Side-chain changes in a nanobody against acylphosphatase

The target was acylphosphatase: MAQKTIRAVVSGRVQGVCFRAYTREAALRYGVKGWVRNLPDGSVEALVSGDADRVERMIAWLHQGPPSSRVSRVTLEEIEPPDEQFTAFEIRYW

The starting nanobody, numbered sequentially along its chain, was: EVKLVESGGGLVQPGGSLRLSCAASGRTISDYNMGWYRQTPGKQRDLVAGINIDGWIDYGDSVKGRFTISRDNTKNTVYLQMNSLKPEDTAVYYCAAEEPTRRTGGRKIYWGQGTQVTVSS

This is the structural model for those sequences.
């Protein structure tokens, strides 16, 4: 089936609200892999990879975010899968 | 290649403090994004703290306000000051060094062997 890899940058009140932890939990629920990290500008960046339909559901979740957050913008870029093979969904610093 | 050796772990009571050290050799840490991760058996490695080459610092949500990452380039060493320790902080703590890159994929990450921290009454 079609595979999709999306880089997402989530803006708003999204740091300090456990966004990364909820993102990992959502990724496990929807069955996608990749990672999530905070950016110095206050946004959250995620790389989401998996079956296209599962990735689309994960993207919809990112627009909502966790209960304490306020997502004002999600910027998306479909990218070529990196050489790195994802076996899980990680919280990263870099 | 950079080699990383963690030290400073041990057994401590809840509410106590520990200071972890990560001594680097082979390369200078000023060229690397440095970080601390921790892992409990059967779980993924979790972010604890990171400091990039520009000095930007970030923490895992559960340790923010209690832990402090720092580095001393003259000693080629990264530290993790852990205060107000809780039983859930029990884990093996790993130091990591990543070469900065702008390309996706191909990142090189160097890991230490880990130091055990146990928080128990």
């Amino acid at each position: 089936m079609a595979q999709k890899t999306i880089r997402a940058v989530v803006s708003g009140r999204v740091q300090g609200v456990c966004f990364r932890a909820y993102t990992r939990e959502a990724a496990l629920r929807y069955g996608v892999k990749g990672w999530v990290r905070n950016l110095p500008d206050g946004s959250v960046e995620a790389l989401v990879s998996g079956d296209a339909d599962r990735v689309e559901r994960m993207i919809a979740w990112l627009h909502q975010g966790p209960p304490s957050s306020r997502v004002s913008r999600v910027t998306l870029e479909e990218i070529e899968p990196p050489d790195e093979q994802f076996t899980a969904f990680e919280i990263r610093y870099w | 290649e950079v080699k990383l050796v963690e030290s400073g772990g041990g057994l401590v009571q809840p509410g106590g403090s520990l200071r972890l050290s990560c001594a680097a050799s082979g390369r200078t840490i000023s060229d690397y994004n440095m970080g601390w991760y921790r892992q409990t058996p059967g779980k993924q490695r979790d972010l604890v703290a990171g400091i990039n080459i520009d000095g930007w610092i970030d923490y895992g949500d559960s340790v923010k306000g209690r832990f402090t990452i720092s580095r001393d380039n003259t000693k080629n060493t990264v530290y993790l000051q852990m205060n107000s320790l809780k039983p859930e902080d029990t884990a093996v703590y790993y130091c990591a060094a990543e070469e900065p890159t702008r390309r996706t994929g191909g990142r090189k990450i160097y890991w230490g062997q880990g130091t055990q921290v146990t928080v128990s009454s």

All structures and binding outcomes here were computed rather than measured, so experiments might tell a different story.

1. The first candidate changed the binder's asparagine 33 to leucine and glutamate 98 to aspartate, and predicted binding worsened sharply. Asn33 in CDR1 and Glu98 in CDR3 had both rested against the target's Trp94, but afterwards the nanobody could not be placed reliably. Either the loss of a polar amide or the shorter acid might have been responsible. The starting design remained the current lead.

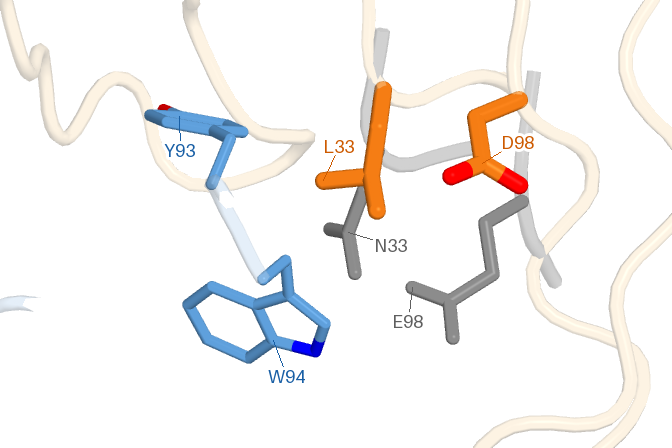
Asparagine 33 to leucine and glutamate 98 to aspartate are shown near target Tyr93 and Trp94, with old side chains gray, new ones orange and target residues blue. Here and below, any dashes link polar atoms that lie close in one sampled model; some don't hold up in repeat predictions, and the text doesn't count them.

2. Changing glycine 50 to tyrosine, within the binder's CDR2, was predicted to disfavor binding strongly. Gly50 had only grazed the target's Tyr93, and the candidate had no dependable binding geometry. Since glycine lacks a side chain, it may have been leaving room that a ring could not fit into. The change was dropped.

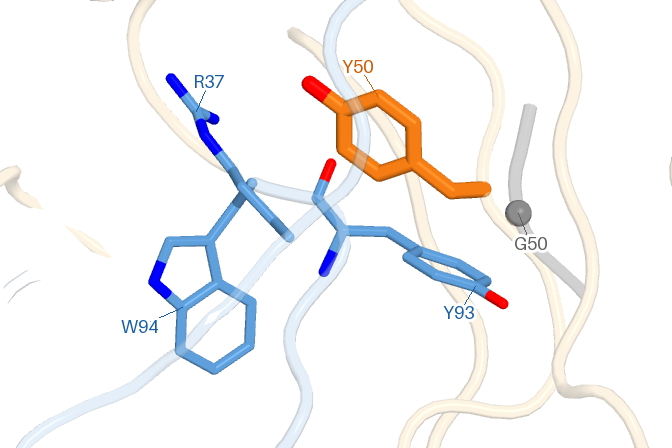
Glycine 50 to tyrosine is shown with target Arg37, Tyr93 and Trp94.

3. The computed effect of glutamate 99 to valine together with glycine 105 to valine, both in CDR3, was strongly positive. Position 99 made no lasting target contact before or after. Gly105 had brushed the target's Pro82 and Asp83, whereas Val105 settled against Pro82, and the binder's Thr104 gained contact with the target's Arg7. Valine against a proline ring is a plausible nonpolar match, although neither change was tested alone. This candidate became the current lead.

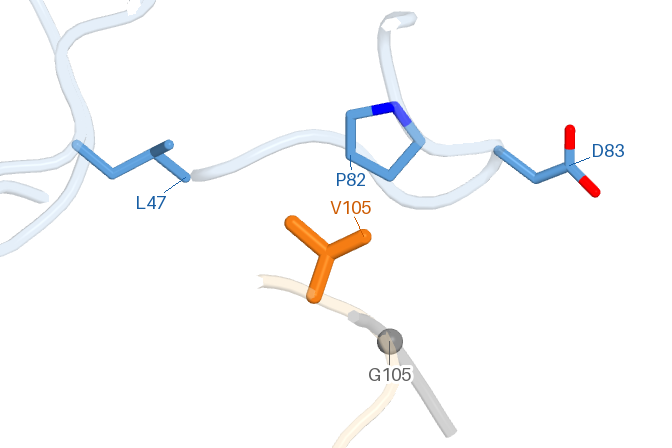
Glycine 105 to valine is shown with target Leu47, Pro82 and Asp83.

4. Relative to the current lead, asparagine 52 to threonine in CDR2 was predicted to disfavor complex formation greatly. Both residues lay against the target's Tyr93 and made a backbone hydrogen bond with it, so the contacts did not explain the loss. Threonine branches closer to the backbone and may have fitted this loop less comfortably. Asn52 was kept.

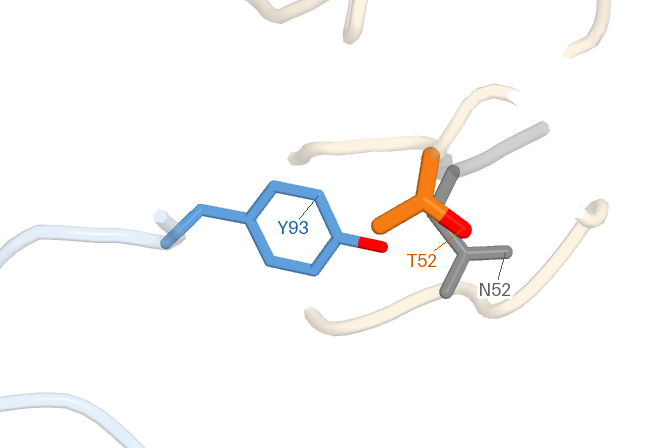
Asparagine 52 to threonine is shown beside target Tyr93.

5. With glycine 35 changed to alanine in CDR1, modelled engagement with the target intensified. Gly35 had scarcely reached the target's Trp94, while Ala35 sat against it. The added methyl group probably filled a small space beside the indole ring, and the gain came even though the binder's Leu47 lost contact with the target's Arg92. Ala35 joined the two valines in the current lead.

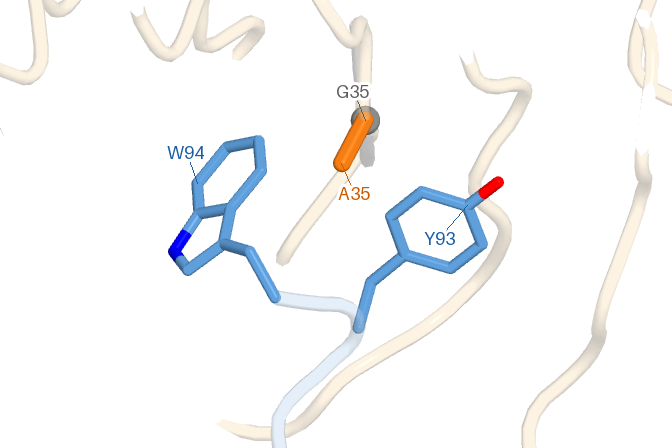
Glycine 35 to alanine is shown with target Tyr93 and Trp94.

6. Next came glycine 50 to tryptophan in CDR2, and predicted binding became far worse. The glancing contact with the target's Tyr93 gave way to a complex with no trustworthy arrangement. As with tyrosine, a large ring seemed to demand more space than this position offered, and the lead kept its glycine.

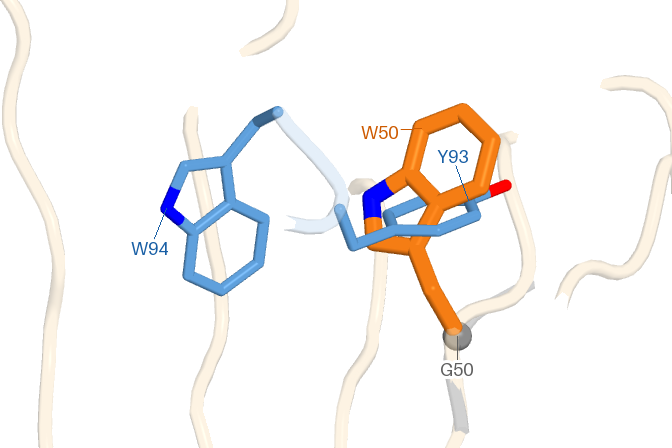
Glycine 50 to tryptophan is overlaid on the earlier design's pose, with target Tyr93 and Trp94.

7. Alanine 96 to serine, at the base of the binder's CDR3, disfavored binding in the prediction. Ala96 had nestled against the target's Trp94, but Ser96 held no consistent contact, and the binder's Ala35 switched from the target's Trp94 to Tyr93. A polar hydroxyl was probably a poorer neighbor for the indole than a plain methyl group. Ala96 stayed.

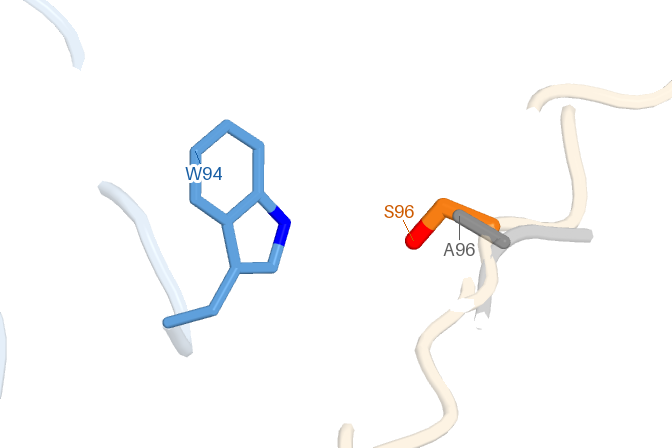
Alanine 96 to serine is shown beside target Trp94.

8. The predicted effect of glycine 50 to aspartate with tryptophan 56 to tyrosine, both in CDR2, was strongly negative. Gly50 had skimmed the target's Tyr93, while Trp56 had covered the target's Asn38, Leu39, Pro40 and Tyr93 and made a backbone hydrogen bond with Tyr93. No convincing complex emerged afterwards. A charge in a tight space or a smaller ring could each have hurt, and neither change was kept.

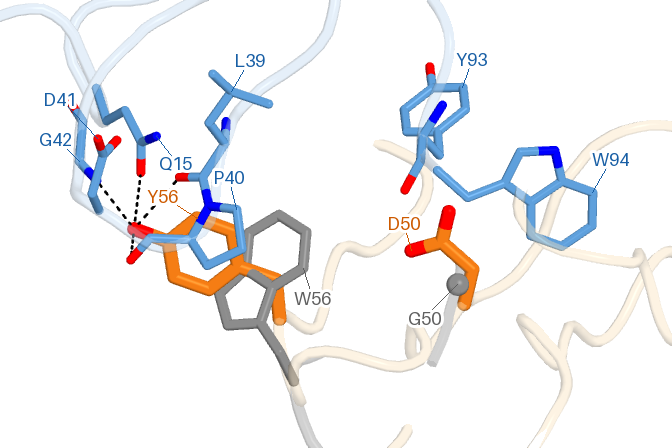
Glycine 50 to aspartate and tryptophan 56 to tyrosine are shown with target residues including Leu39, Pro40, Tyr93 and Trp94.

9. Compared with the current lead, alanine 97 to tyrosine in CDR3 was computed to disfavor complex formation. The larger residue, like the alanine, made only marginal contact with the target's Trp94. Elsewhere, the binder's Val105 reached the target's Leu47, while the binder's Arg107 lost both its contact with Trp94 and its closeness to the target's like-charged Arg92. This suggested a loop rearrangement that cost more than it gained, and the lead was unchanged.

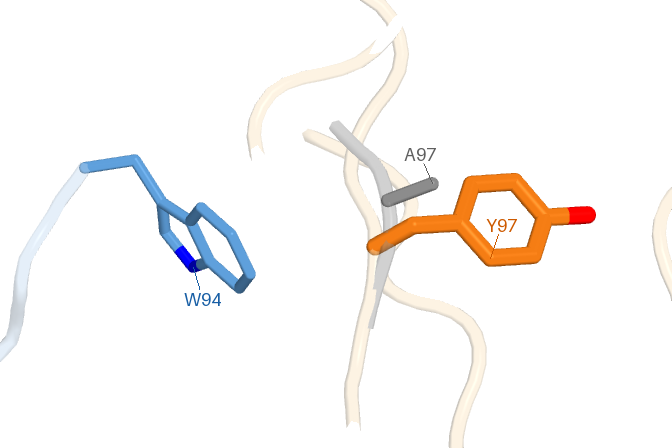
Alanine 97 to tyrosine is shown beside target Trp94.

10. With glycine 50 changed to glutamine and threonine 104 to valine, expected engagement with the target faded sharply. Gly50 had lain at the edge of the target's Tyr93, and Thr104 in CDR3 had leaned on the target's Arg7, Trp35, Leu47 and Ile79. The candidate's placement was too uncertain to read contacts from. Valine keeps threonine's shape but lacks its hydroxyl, and glutamine may have crowded position 50, though their effects could not be separated. Both were discarded.

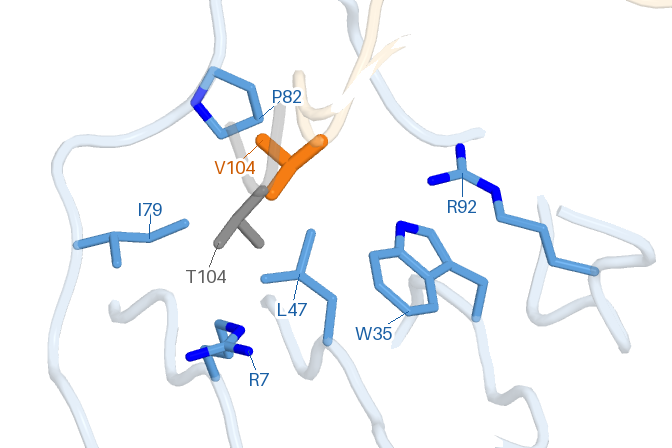
Threonine 104 to valine is shown with target residues including Arg7, Trp35, Leu47 and Ile79.

11. This candidate combined tryptophan 56 to isoleucine with arginine 107 to phenylalanine, and predicted binding worsened greatly. Arg107 in CDR3 had sat near the target's positively charged Arg37 and Arg92, but it had also pressed against the target's Trp94 and hydrogen bonded to its backbone. No reliable complex was obtained. Any relief from repulsion may have been outweighed by losing that bond, or the broad Trp56 ring over the target's Asn38 to Pro40 and Tyr93. The lead retained both residues.

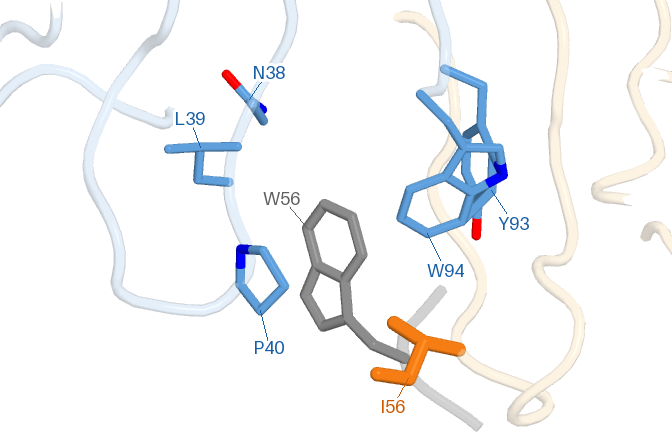
Tryptophan 56 to isoleucine is shown with target Asn38, Leu39, Pro40, Tyr93 and Trp94.

12. Aspartate 58 to tyrosine, within the binder's CDR2, strongly disfavored modelled binding. Asp58 had formed a salt bridge with the target's Arg20, hydrogen bonded to its Asn38, and fitted against Asn38 and Tyr93. With tyrosine, the nanobody found no well-defined position. A bulky neutral ring probably could not replace a compact acid beside the arginine, and Asp58 was kept.

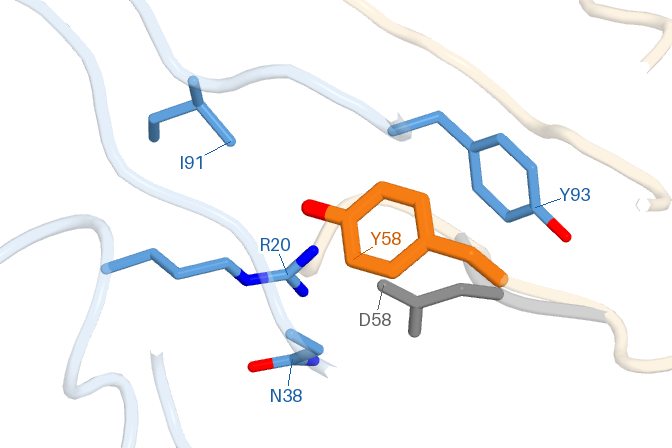
Aspartate 58 to tyrosine is overlaid on the earlier design's pose, with target Arg20, Asn38, Ile91 and Tyr93.

13. The computed effect of tryptophan 56 to tyrosine on its own was negative. Tyr56 preserved the contacts with the target's Pro40 and Tyr93, including the backbone hydrogen bond, but no longer reached Asn38 or Leu39. The smaller ring apparently covered too little of this surface. The loss was milder than in candidate 8, which implied that aspartate at position 50 had added to the damage there. Trp56 stayed.

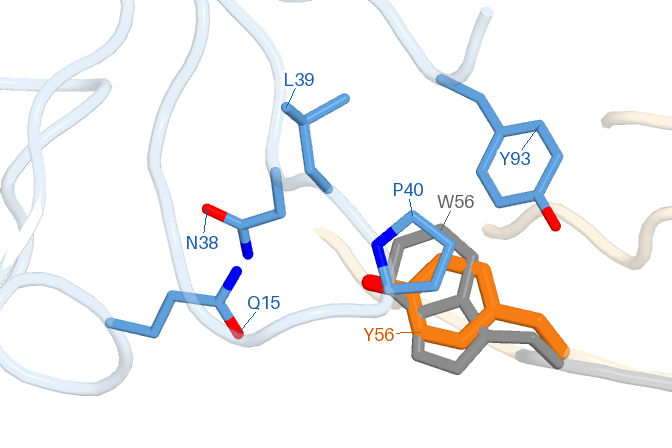
Tryptophan 56 to tyrosine is shown with target Gln15, Asn38, Leu39, Pro40 and Tyr93.

14. Relative to the current lead, which now carried Ala35, asparagine 52 to threonine was again predicted to disfavor complex formation greatly. Its contact and backbone hydrogen bond with the target's Tyr93 persisted. The binder's Tyr37, Val105 and Trp111 gained contacts with the target's Arg92, Leu47 and Trp94, respectively, while the binder's Thr104 lost the target's Ile79. These shifts offered no clear reason for so large a loss, and the change was dropped.

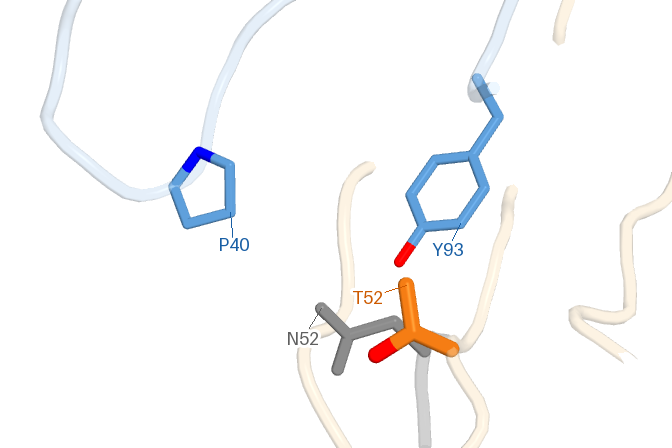
Asparagine 52 to threonine is shown with target Pro40 and Tyr93.

15. With glycine 50 changed to lysine and aspartate 58 to proline in CDR2, predicted engagement fell steeply. Both original residues had bordered the target's Tyr93, and the candidate could not be positioned with any certainty. Lysine put a long, charged chain where there had been none, while proline removed the acid that paired with the target's Arg20 and restricted the backbone. Either might have sufficed, and neither was carried forward.

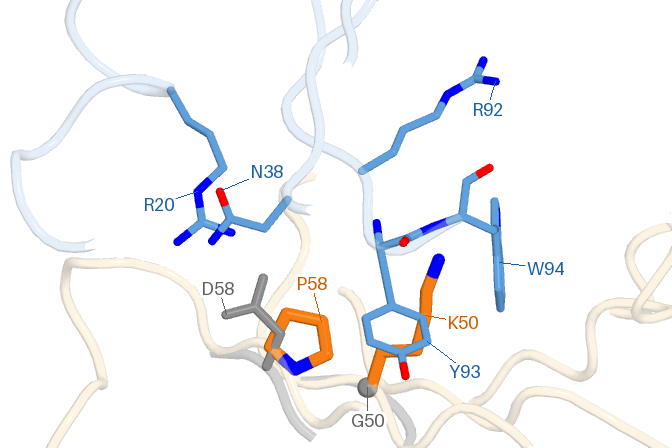
Glycine 50 to lysine and aspartate 58 to proline are overlaid on the earlier design's pose, with target Arg20, Asn38, Arg92, Tyr93 and Trp94.

16. Here the change was glutamate 98 to leucine in CDR3, and computed binding became much worse. Leu98 lay against the target's Trp94 as Glu98 had, and the binder's Tyr37 and Leu47 gained contact with the target's Arg92. The contacts left the result unexplained, although glutamate's combination of charge and reach may have mattered. The lead kept Glu98.

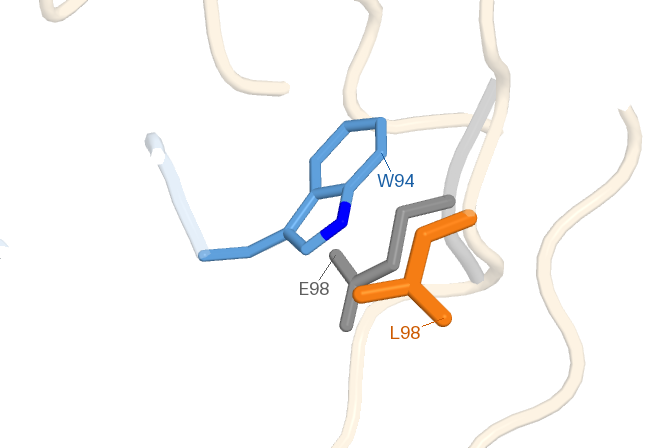
Glutamate 98 to leucine is shown beside target Trp94.

The best design overall was candidate 5, which carried glycine 35 to alanine, glutamate 99 to valine and glycine 105 to valine. It was predicted to bind far better than the start, with a confidently modelled interface.

Its sequence was: EVKLVESGGGLVQPGGSLRLSCAASGRTISDYNMAWYRQTPGKQRDLVAGINIDGWIDYGDSVKGRFTISRDNTKNTVYLQMNSLKPEDTAVYYCAAEVPTRRTVGRKIYWGQGTQVTVSS

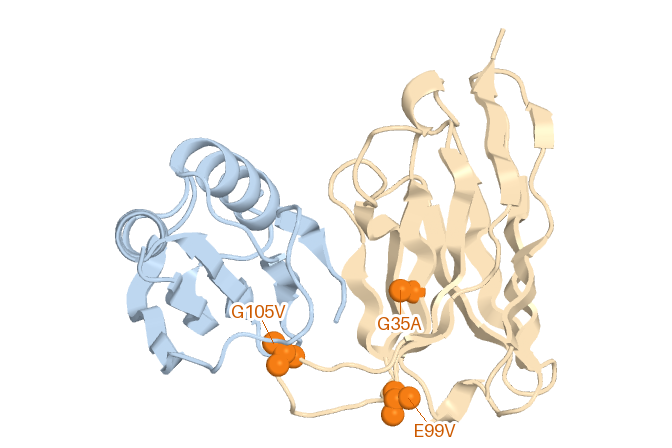
The whole final complex is shown with the target pale blue, the binder pale orange and the side chains that differ from the start as orange spheres.

The predictions favored a binder that fitted closely around the target's terminal Tyr93 and Trp94. Trp94 was best served by small nonpolar alanines at binder positions 35 and 96, alongside Tyr37, Glu98, Arg107 and Ile109. Around Tyr93, the preferred binder residues were glycine at 50, asparagine at 52, a broad tryptophan at 56 that also reached the target's Asn38 to Pro40, and a compact acid at 58 facing the target's Arg20.

Further out, the binder's Thr104 met the target's Arg7, Trp35, Leu47 and Ile79, and the nonpolar Val105, favored jointly with Val99, met the target's Pro82. The framework residues Arg45, Asp46 and Asp61 formed modelled salt bridges with the target's Glu90, Arg24 and Arg20, respectively, although no candidate tested them.

The predictions argued against aromatic rings at binder position 50, and every candidate with a polar or charged residue there also fared badly, though always alongside another change. They also disfavored threonine at 52, a smaller side chain at 56, loss of the acid at 58, serine at 96, tyrosine at 97 and leucine at 98. What they favored were modest nonpolar additions that left the existing aromatic contacts and salt bridges in place.